Design review: an antibody Fv against Trichuris acyl carrier protein

The starting design is an antibody Fv that sits against a helical stretch of Trichuris acyl carrier protein and its neighbouring loops, mainly through CDR-H2 and CDR-H3. The structures and binding effects described here are computed predictions, not measurements.

Target: MPKAGRVFFGHKPPYTMKTVRDRVLLVLQLYDKINPDKLTLSSHFTNDLGLDSLDQVEVIMAMEEEFGFEIPPADGELLMTPGDIVKYVCRKEDVYE

Starting design: VH: QVQLVQSGAEVRKPGASTKVSCKASGYTFTNEAIHWVRQAPGQGLEWMGIIVPYWGVATYAQKLQGRVTMTRDTSTSTVYMELSSLRSEDTAVYYCARGPIRARDDGRGLDYWGQGTLVTVSS VL: QSVLTQPSSVSGTPGQRVTISCSGSSSDLEKYYFNWYQQLPGTAPKLLIYGNNKRPSGVPDRFSGSKSGTSASLAISGLQSEDEADYYCAASSPLSSDVVFGGGTKLTVL

Predicted starting complex, target first:
């Protein structure tokens, strides 16, 4: 069975801002080093969640796997909160609402 | 066919710096991390740090923080380890080794090692 | 003071089974993965066991690893003269990139 496609048998639900947010937060909630009680869209990966620079690389790599596209290092180094990631993914996938 | 080939042996004076190279081949350079491990004469293995070549991000053993820098050149599939303010106790064989960023899923170790680079610090 | 303690040496005769212990003192090690490295004289270390008990391709099944709590053990059955080497345990956290090495064990084949 092919994965979701644009033909009438295979489809992938379009992203919404809510589905992007929910998937970003789910990936982060499953990251062992993150305390889920401190996790919000505005939580700073370093200052609030205690992630070091390699943790942040791993987080970005997990997002690449989740959403199926590459995040260049120059872009990834600017993503300091879950909200930053949500905005980035929505921009890449042309999701506005 | 995975290979890590290191630069040749060096002799340095105390207070100088040394920079050891490690050229990777036989795999996609940016898919794995490179660790550095050293071994003083007659002593055991000491982990120094790790670099993730795709991101150019590195972290170092606490003991070496401030003296060690790891960099890479993706166009040549090469990583570099530079140790500054050398002391006699830095005399060691320096190894690069391929491995994971974290041990998360499989507990993978350092599966391919370079041949080692002897750095001698003497006056 | 090493977090991982190994005996400084062990010995055996060809054909025997020997074990090398790797004892950790920190309870954090319960979550860690243990690896073992063989270092023949004058050569780089070689990965022998990973993920506590798994062998890389090319490592004979007479080498086996195990973990119990915060400690690990390497067993070598059918000991051969070419097994004479230094053996290092190493531990890695799933949450860190650090690798902690034991002090090493010299295996002598008599």
């Amino acid at each position: 069975m092919p994965k979701a496609g644009r033909v009438f048998f295979g489809h992938k639900p379009p992203y919404t801002m809510k589905t992007v947010r929910d998937r970003v937060l789910l990936v982060l909630q499953l990251y062992d080093k993150i305390n889920p009680d401190k996790l919000t869209l505005s939580s700073h990966f370093t200052n609030d969640l205690g992630l070091d620079s390699l943790d942040q690389v791993e987080v970005i790599m997990a997002m690449e796997e989740e959403f199926g596209f590459e995040i260049p290092p120059a872009d990834g180094e600017l993503l300091m909160t879950p909200g930053d990631i949500v905005k980035y993914v929505c921009r890449k996938e042309d999701v506005y609402e | 066919q995975v290979q890590l080939v290191q630069s040749g042996a060096e002799v340095r004076k105390p207070g100088a710096s040394t920079k050891v190279s490690c050229k990777a081949s036989g795999y996609t350079f940016t898919n794995e991390a490179i660790h550095w491990v050293r071994q003083a004469p007659g002593q055991g293995l000491e982990w120094m740090g790790i670099i993730v070549p795709y991101w150019g991000v590195a972290t170092y053993a606490q003991k070496l923080q401030g003296r060690v820098t790891m960099t890479r050149d993706t166009s040549t599939s090469t990583v570099y380890m530079e140790l500054s303010s050398l002391r006699s106790e830095d005399t060691a064989v320096y190894y690069c080794a391929r491995g994971p960023i974290r041990a998360r899923d499989d507990g993978r170790g350092l599966d391919y090692w370079g041949q080692g680079t002897l750095v001698t610090v003497s006056s | 003071q090493s977090v991982l303690t190994q005996p400084s040496s062990v010995s055996g005769t060809p054909g025997q089974r020997v074990t090398i212990s790797c004892s950790g003192s920190s309870s954090d090690l319960e979550k860690y993965y243990f690896n073992w490295y063989q270092q023949l004289p004058g050569t780089a270390p070689k990965l022998l066991i990973y993920g506590n008990n798994k062998r890389p391709s090319g490592v004979p099944d007479r080498f086996s690893g195990s973990k119990s709590g915060t400690s690990a053990s390497l067993a070598i059955s059918g000991l051969q003269s070419e097994d004479e080497a230094d053996y290092y345990c190493a531990a890695s956290s799933p949450l860190s990139s650090d690798v902690v090495f034991g002090g090493g064990t010299k295996l002598t084949v008599l």

Numbering is sequential along each chain. Heavy Y54, W55, V57 and T59 cover a largely hydrophobic patch including target L54, V57, I60 and P73. Heavy I101 rests against target E58 and M61, while heavy R102 and R104 between them form salt bridges with target D32, D52, D55 and E58. Light L95 touches target D32.

With heavy T30->R in place, the binder is predicted to outbind the starting design by a wide margin. The CDR-H1 threonine has no steady contact, whereas arginine reaches target E64 and E70, pairing with both and lying against E70. A long, positive side chain apparently suits this acidic pair. This mutant becomes the best design so far.

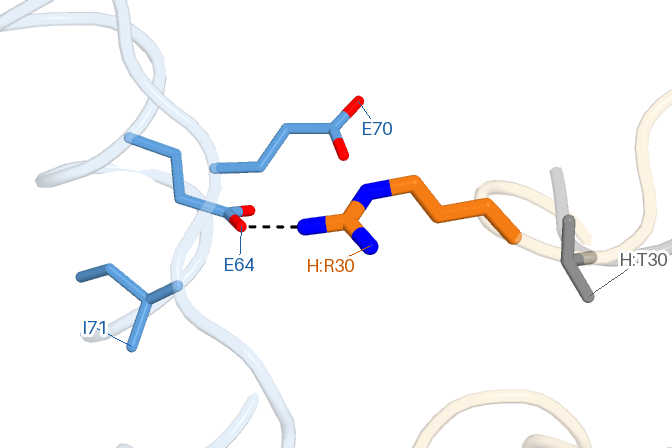
Heavy T30->R beside target E64, E70 and I71, with the old side chain gray, the new one orange and target residues blue. Each close-up shows one of several predicted models, with close polar atoms joined by dashes; some don't hold up in repeat predictions, and the text doesn't count them.

The predicted effect of heavy R102->K is that binding gets neither stronger nor weaker. Lysine keeps the salt bridges to target D55 and E58, loses the one to D52, and remains near the like charge of target K33. The lost bridge therefore looks dispensable, but arginine stays.

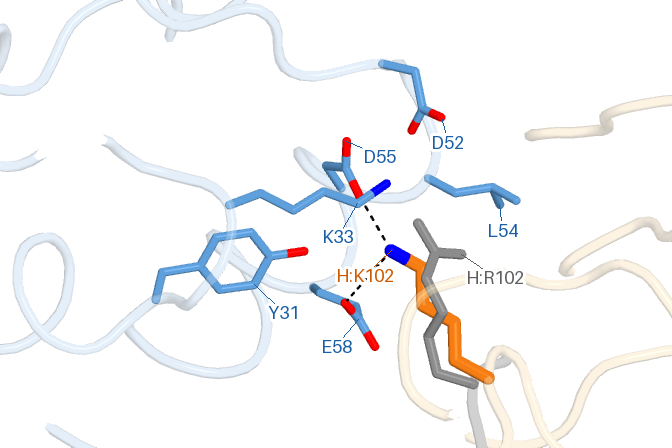
Heavy R102->K with target K33, D52, D55 and E58.

Carrying heavy A58->T + R102->Y + A103->P, the binder forms a weaker modelled interaction than the best design so far. Tyrosine trades three salt bridges for hydrogen bonds to target D55 and packing against L54. Heavy T58 grazes target S53, heavy P103 makes no steady contact, and heavy R104 stops packing against target E58. Lost charge may matter, but no single mutation can be blamed.

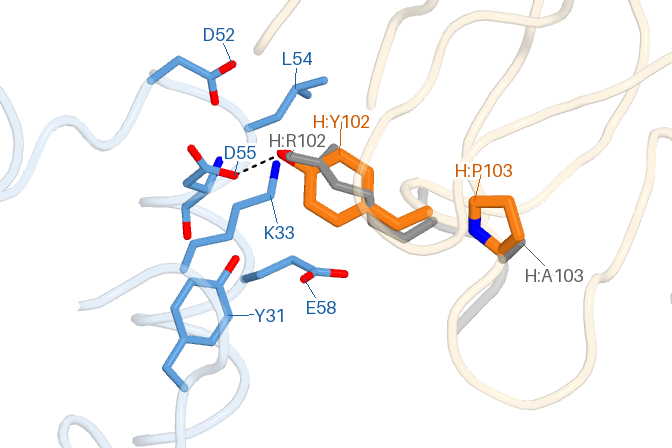
Heavy R102->Y + A103->P with target D52, L54, D55 and E58.

The heavy N31->A + V52->L + V57->T + T59->I mutant, set against the best design so far, is a much weaker binder in prediction. Heavy L52 and I59 add packing around target L54, and heavy T57 keeps valine's partners. A faint touch from heavy N31 to target M61 disappears, as does heavy R104's packing on target E58. These small changes do not explain so large a drop.

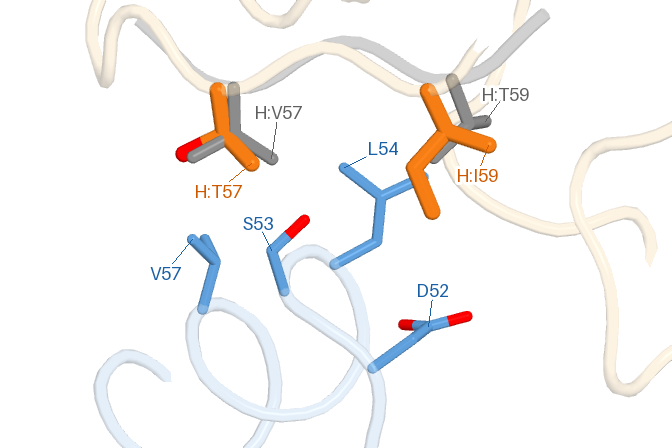
Heavy V57->T + T59->I with target D52, S53, L54 and V57.

After heavy Y54->M + heavy I101->W + light L95->D, the binder is expected to bind far more loosely. The original residues rest on target P73, M61 and D32, respectively. The mutant cannot be placed reliably, so its contacts are unknown, though aspartate could repel target D32 and tryptophan could crowd the helix.

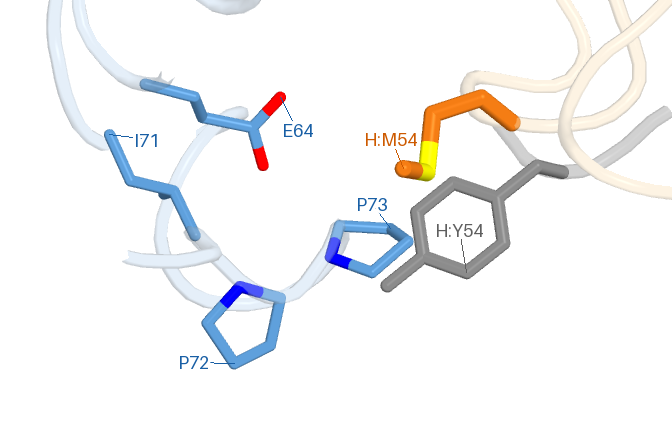
Heavy Y54->M, laid onto the earlier design's pose, with target I71, P72 and P73.

For the heavy R30->L + V52->L + R104->D mutant, we'd expect binding to be far weaker than that of the best design so far. No dependable pose emerges. Heavy V52 only brushes target L54, but the two arginines bridge to target E64, E70, D32 and E58. Removing both, and bringing an acid to an acidic surface, is a plausible cause.

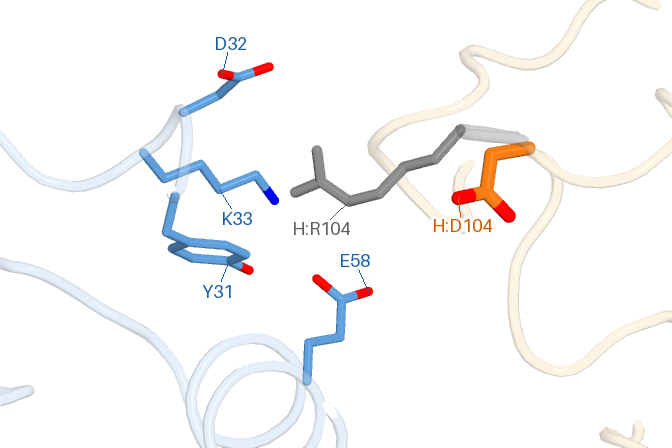
Heavy R104->D with target Y31, D32, K33 and E58.

With heavy R30->H + I101->W + R102->Y + R104->K in place, the binder is predicted to fall far short of the best design so far. Its placement is uncertain. All three salt-bridging arginines go, and only lysine reliably keeps the charge, so attraction to the target's acids probably fades. Tryptophan also adds bulk where isoleucine meets target M61.

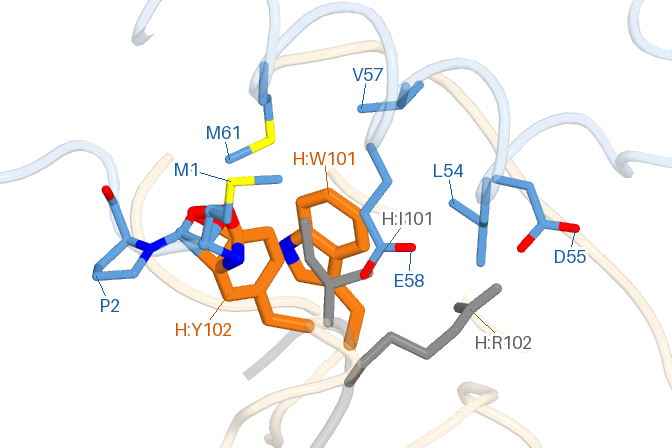
Heavy I101->W + R102->Y with target L54, D55, E58 and M61.

The computed effect of heavy Y54->H + heavy V57->Q + heavy T59->F + light S97->T is that binding gets much weaker. Beforehand, heavy Y54 lies on target P73 and the other three touch target L54, light S97 only faintly. Added polarity and bulk may spoil this hydrophobic fit, but there is no trustworthy structure to confirm it.

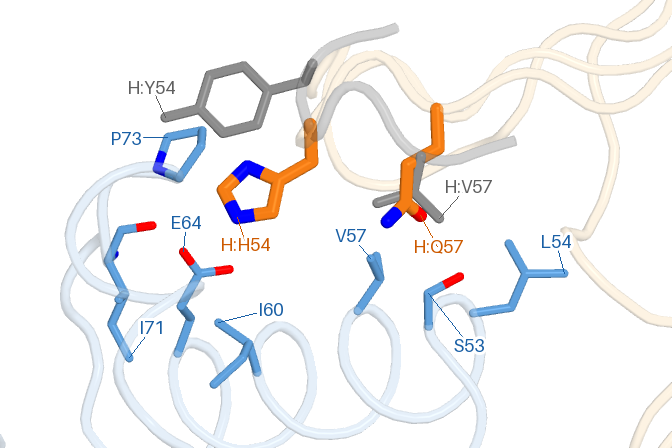
Heavy Y54->H + V57->Q with target S53, L54, V57 and P73.

Carrying heavy N31->V + heavy Y54->M + light L95->H + light S97->L, the binder forms a far weaker predicted interaction, with no settled pose. Heavy N31 and light S97 have only marginal contacts to lose. Suspicion falls more on replacing the aromatic ring on target P73 or the leucine against target D32, though neither change is isolated.

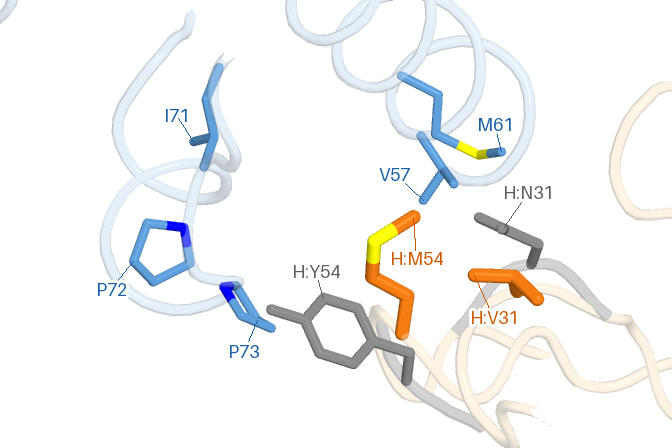
Heavy N31->V + Y54->M, laid onto the earlier design's pose, with target M61 and P73.

The heavy N31->S + V52->I + Y54->R + R102->G mutant is modelled as a much weaker binder than the best design so far. Its contacts cannot be read with confidence. Glycine removes the side chain that pairs with target D52, D55 and E58, and a charged group replaces the ring on target P73. Either could hurt.

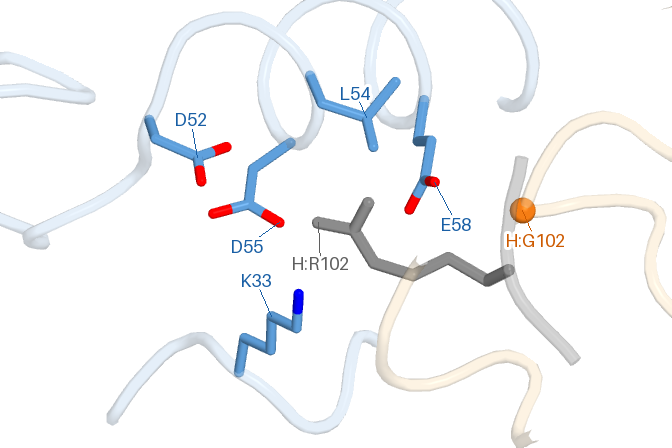
Heavy R102->G with target D52, D55 and E58.

After heavy I50->T + V57->G + T59->V + R102->Y, the binder is predicted to bind more loosely. Several contacts appear: heavy T50 packs against target L54, heavy V59 against target D52 and heavy W55 against target I71, while heavy A58 gains a backbone hydrogen bond to target S53. However, glycine only skims target S53, L54 and V57, and tyrosine again swaps salt bridges for hydrogen bonds. The losses seem to outweigh the gains.

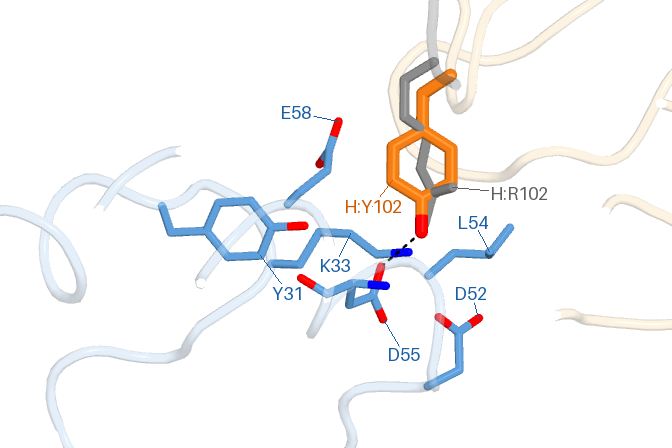
Heavy R102->Y with target D52, L54, D55 and E58.

For the heavy R30->L + I50->L + R104->L mutant, we'd expect far weaker binding, and its position on the target is unresolved. Heavy I50 has just a glancing contact with target L54, so the likelier cost is that leucines cannot replace the arginines' salt bridges. Here the drop comes without any charge reversal.

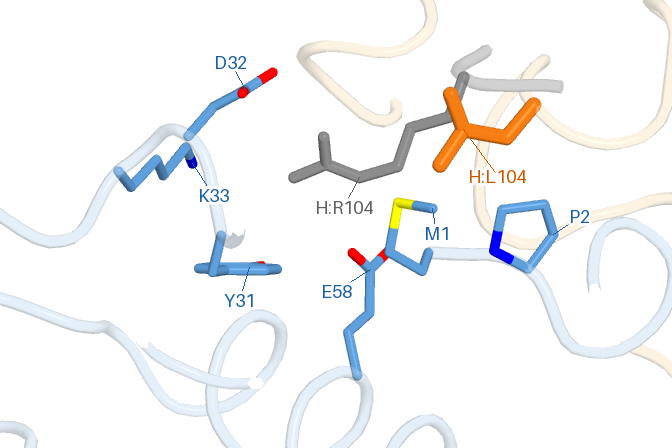
Heavy R104->L with target Y31, D32, K33 and E58.

With heavy A103->P + light F34->W + light L95->G in place, the binder is predicted to outbind the best design so far. Neither of the first two positions contacts the target steadily, before or after. Light G95 keeps the backbone hydrogen bond to target K33 but gives up packing on D32, and heavy R104 loses its packing on target E58. The contacts do not explain the gain, which might come from loop shape. All three mutations are carried forward.

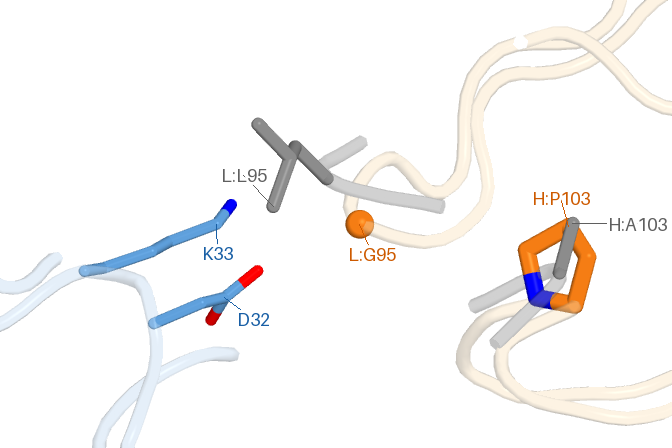
Heavy A103->P + light L95->G with target D32 and K33.

The expected effect of heavy I50->G + Y54->F + V57->Q + R102->L on this updated design is that binding gets much weaker. No reliable pose is found. Leucine offers neither salt bridges nor side-chain hydrogen bonds to target D55, while glycine and glutamine may thin the hydrophobic cover over target L54.

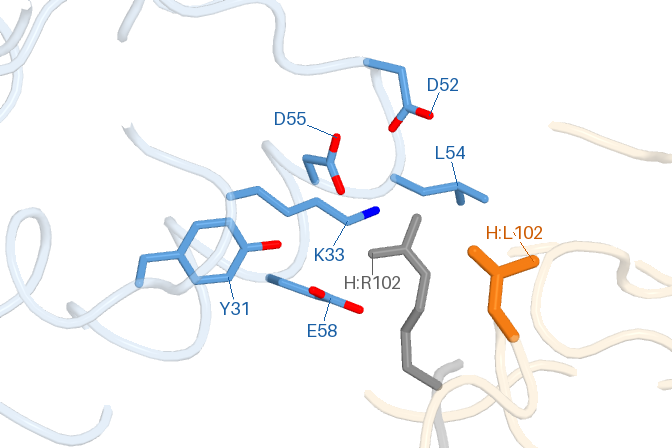
Heavy R102->L with target D52, L54, D55 and E58.

Carrying heavy V52->K + V57->F + T59->Y + R102->Y, the binder forms a far weaker computed interaction than the best design so far. Three small residues around target L54 give way to a charge and two rings, and the salt bridges of heavy R102 go too. Crowding is plausible, but the mutant's placement is too uncertain to tell.

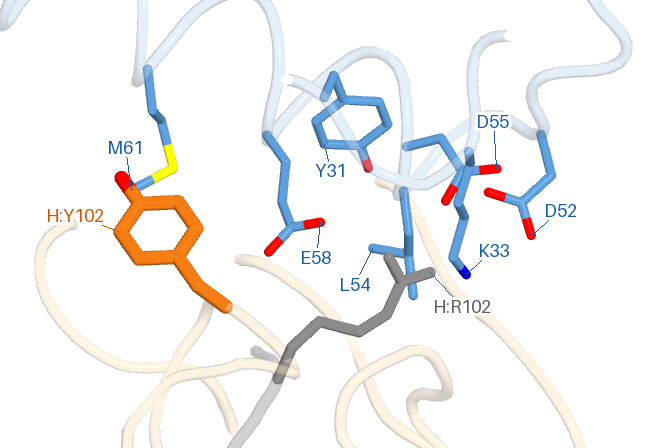
Heavy R102->Y, laid onto the earlier design's pose, with target L54, D55 and E58.

The heavy F29->S + N31->K + Y54->F + R102->Y mutant, set against the best design so far, is a stronger predicted binder. Heavy S29, like the phenylalanine it replaces, has no steady contact. Heavy K31 and F54 preserve packing on target M61 and P73, respectively. Heavy Y102 lies against target L54 and E58 and hydrogen-bonds to the side chain and backbone of D55. Heavy R30 gains a hydrogen bond to the backbone of target I71, and heavy I101 shifts from target M61 to L54. Lysine may restore the net charge lost with arginine, but the credit cannot be divided. All four mutations are kept.

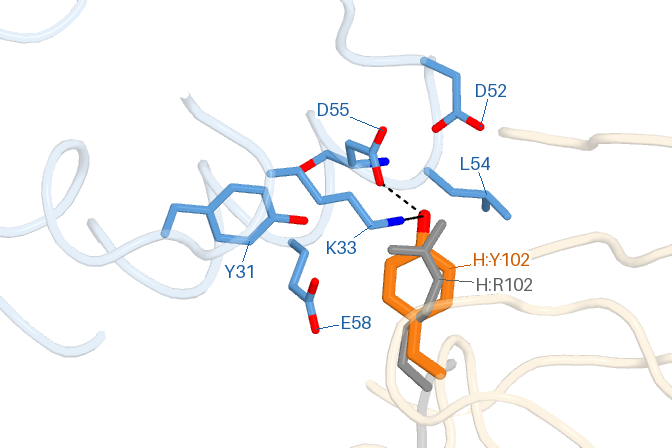
Heavy R102->Y with target K33, L54, D55 and E58.

This last mutant is the best design overall, with a confidently modelled interface and predicted binding far stronger than at the start. It carries heavy F29->S + T30->R + N31->K + Y54->F + R102->Y + A103->P and light F34->W + L95->G.

Final design: VH: QVQLVQSGAEVRKPGASTKVSCKASGYTSRKEAIHWVRQAPGQGLEWMGIIVPFWGVATYAQKLQGRVTMTRDTSTSTVYMELSSLRSEDTAVYYCARGPIYPRDDGRGLDYWGQGTLVTVSS VL: QSVLTQPSSVSGTPGQRVTISCSGSSSDLEKYYWNWYQQLPGTAPKLLIYGNNKRPSGVPDRFSGSKSGTSASLAISGLQSEDEADYYCAASSPGSSDVVFGGGTKLTVL

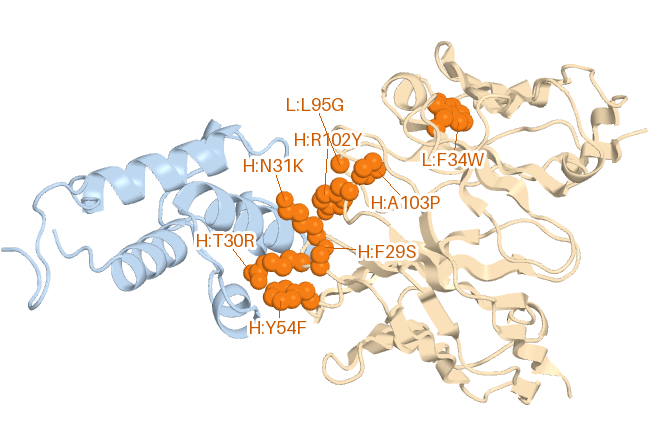
The final complex, with the target pale blue, the binder pale orange and side chains that differ from the start as orange spheres.

The predictions favor a binder that covers the target's hydrophobic patch and meets the flanking acids with positive charge. Arginine at heavy 30, facing target E64 and E70, is the only gain traced to one mutation. Heavy R104, facing target D32 and E58, also looks worth keeping, although it is only ever replaced together with heavy R30. Over the patch, the favored designs keep heavy W55, phenylalanine or tyrosine at heavy 54 against target P73, and the modestly sized heavy V57, T59 and I101.

Heavy 102 appears to need a polar group that reaches target D55. Arginine and lysine perform alike, whereas tyrosine occurs in one improved mutant and several poorer ones, so its companions matter. Light 95 can be as small as glycine in the combination tried, keeping its backbone hydrogen bond to target K33. The predictions disfavor combinations that strip the flanking arginines, bring acids near target D32, or put bulky or charged side chains into CDR-H2 around target L54.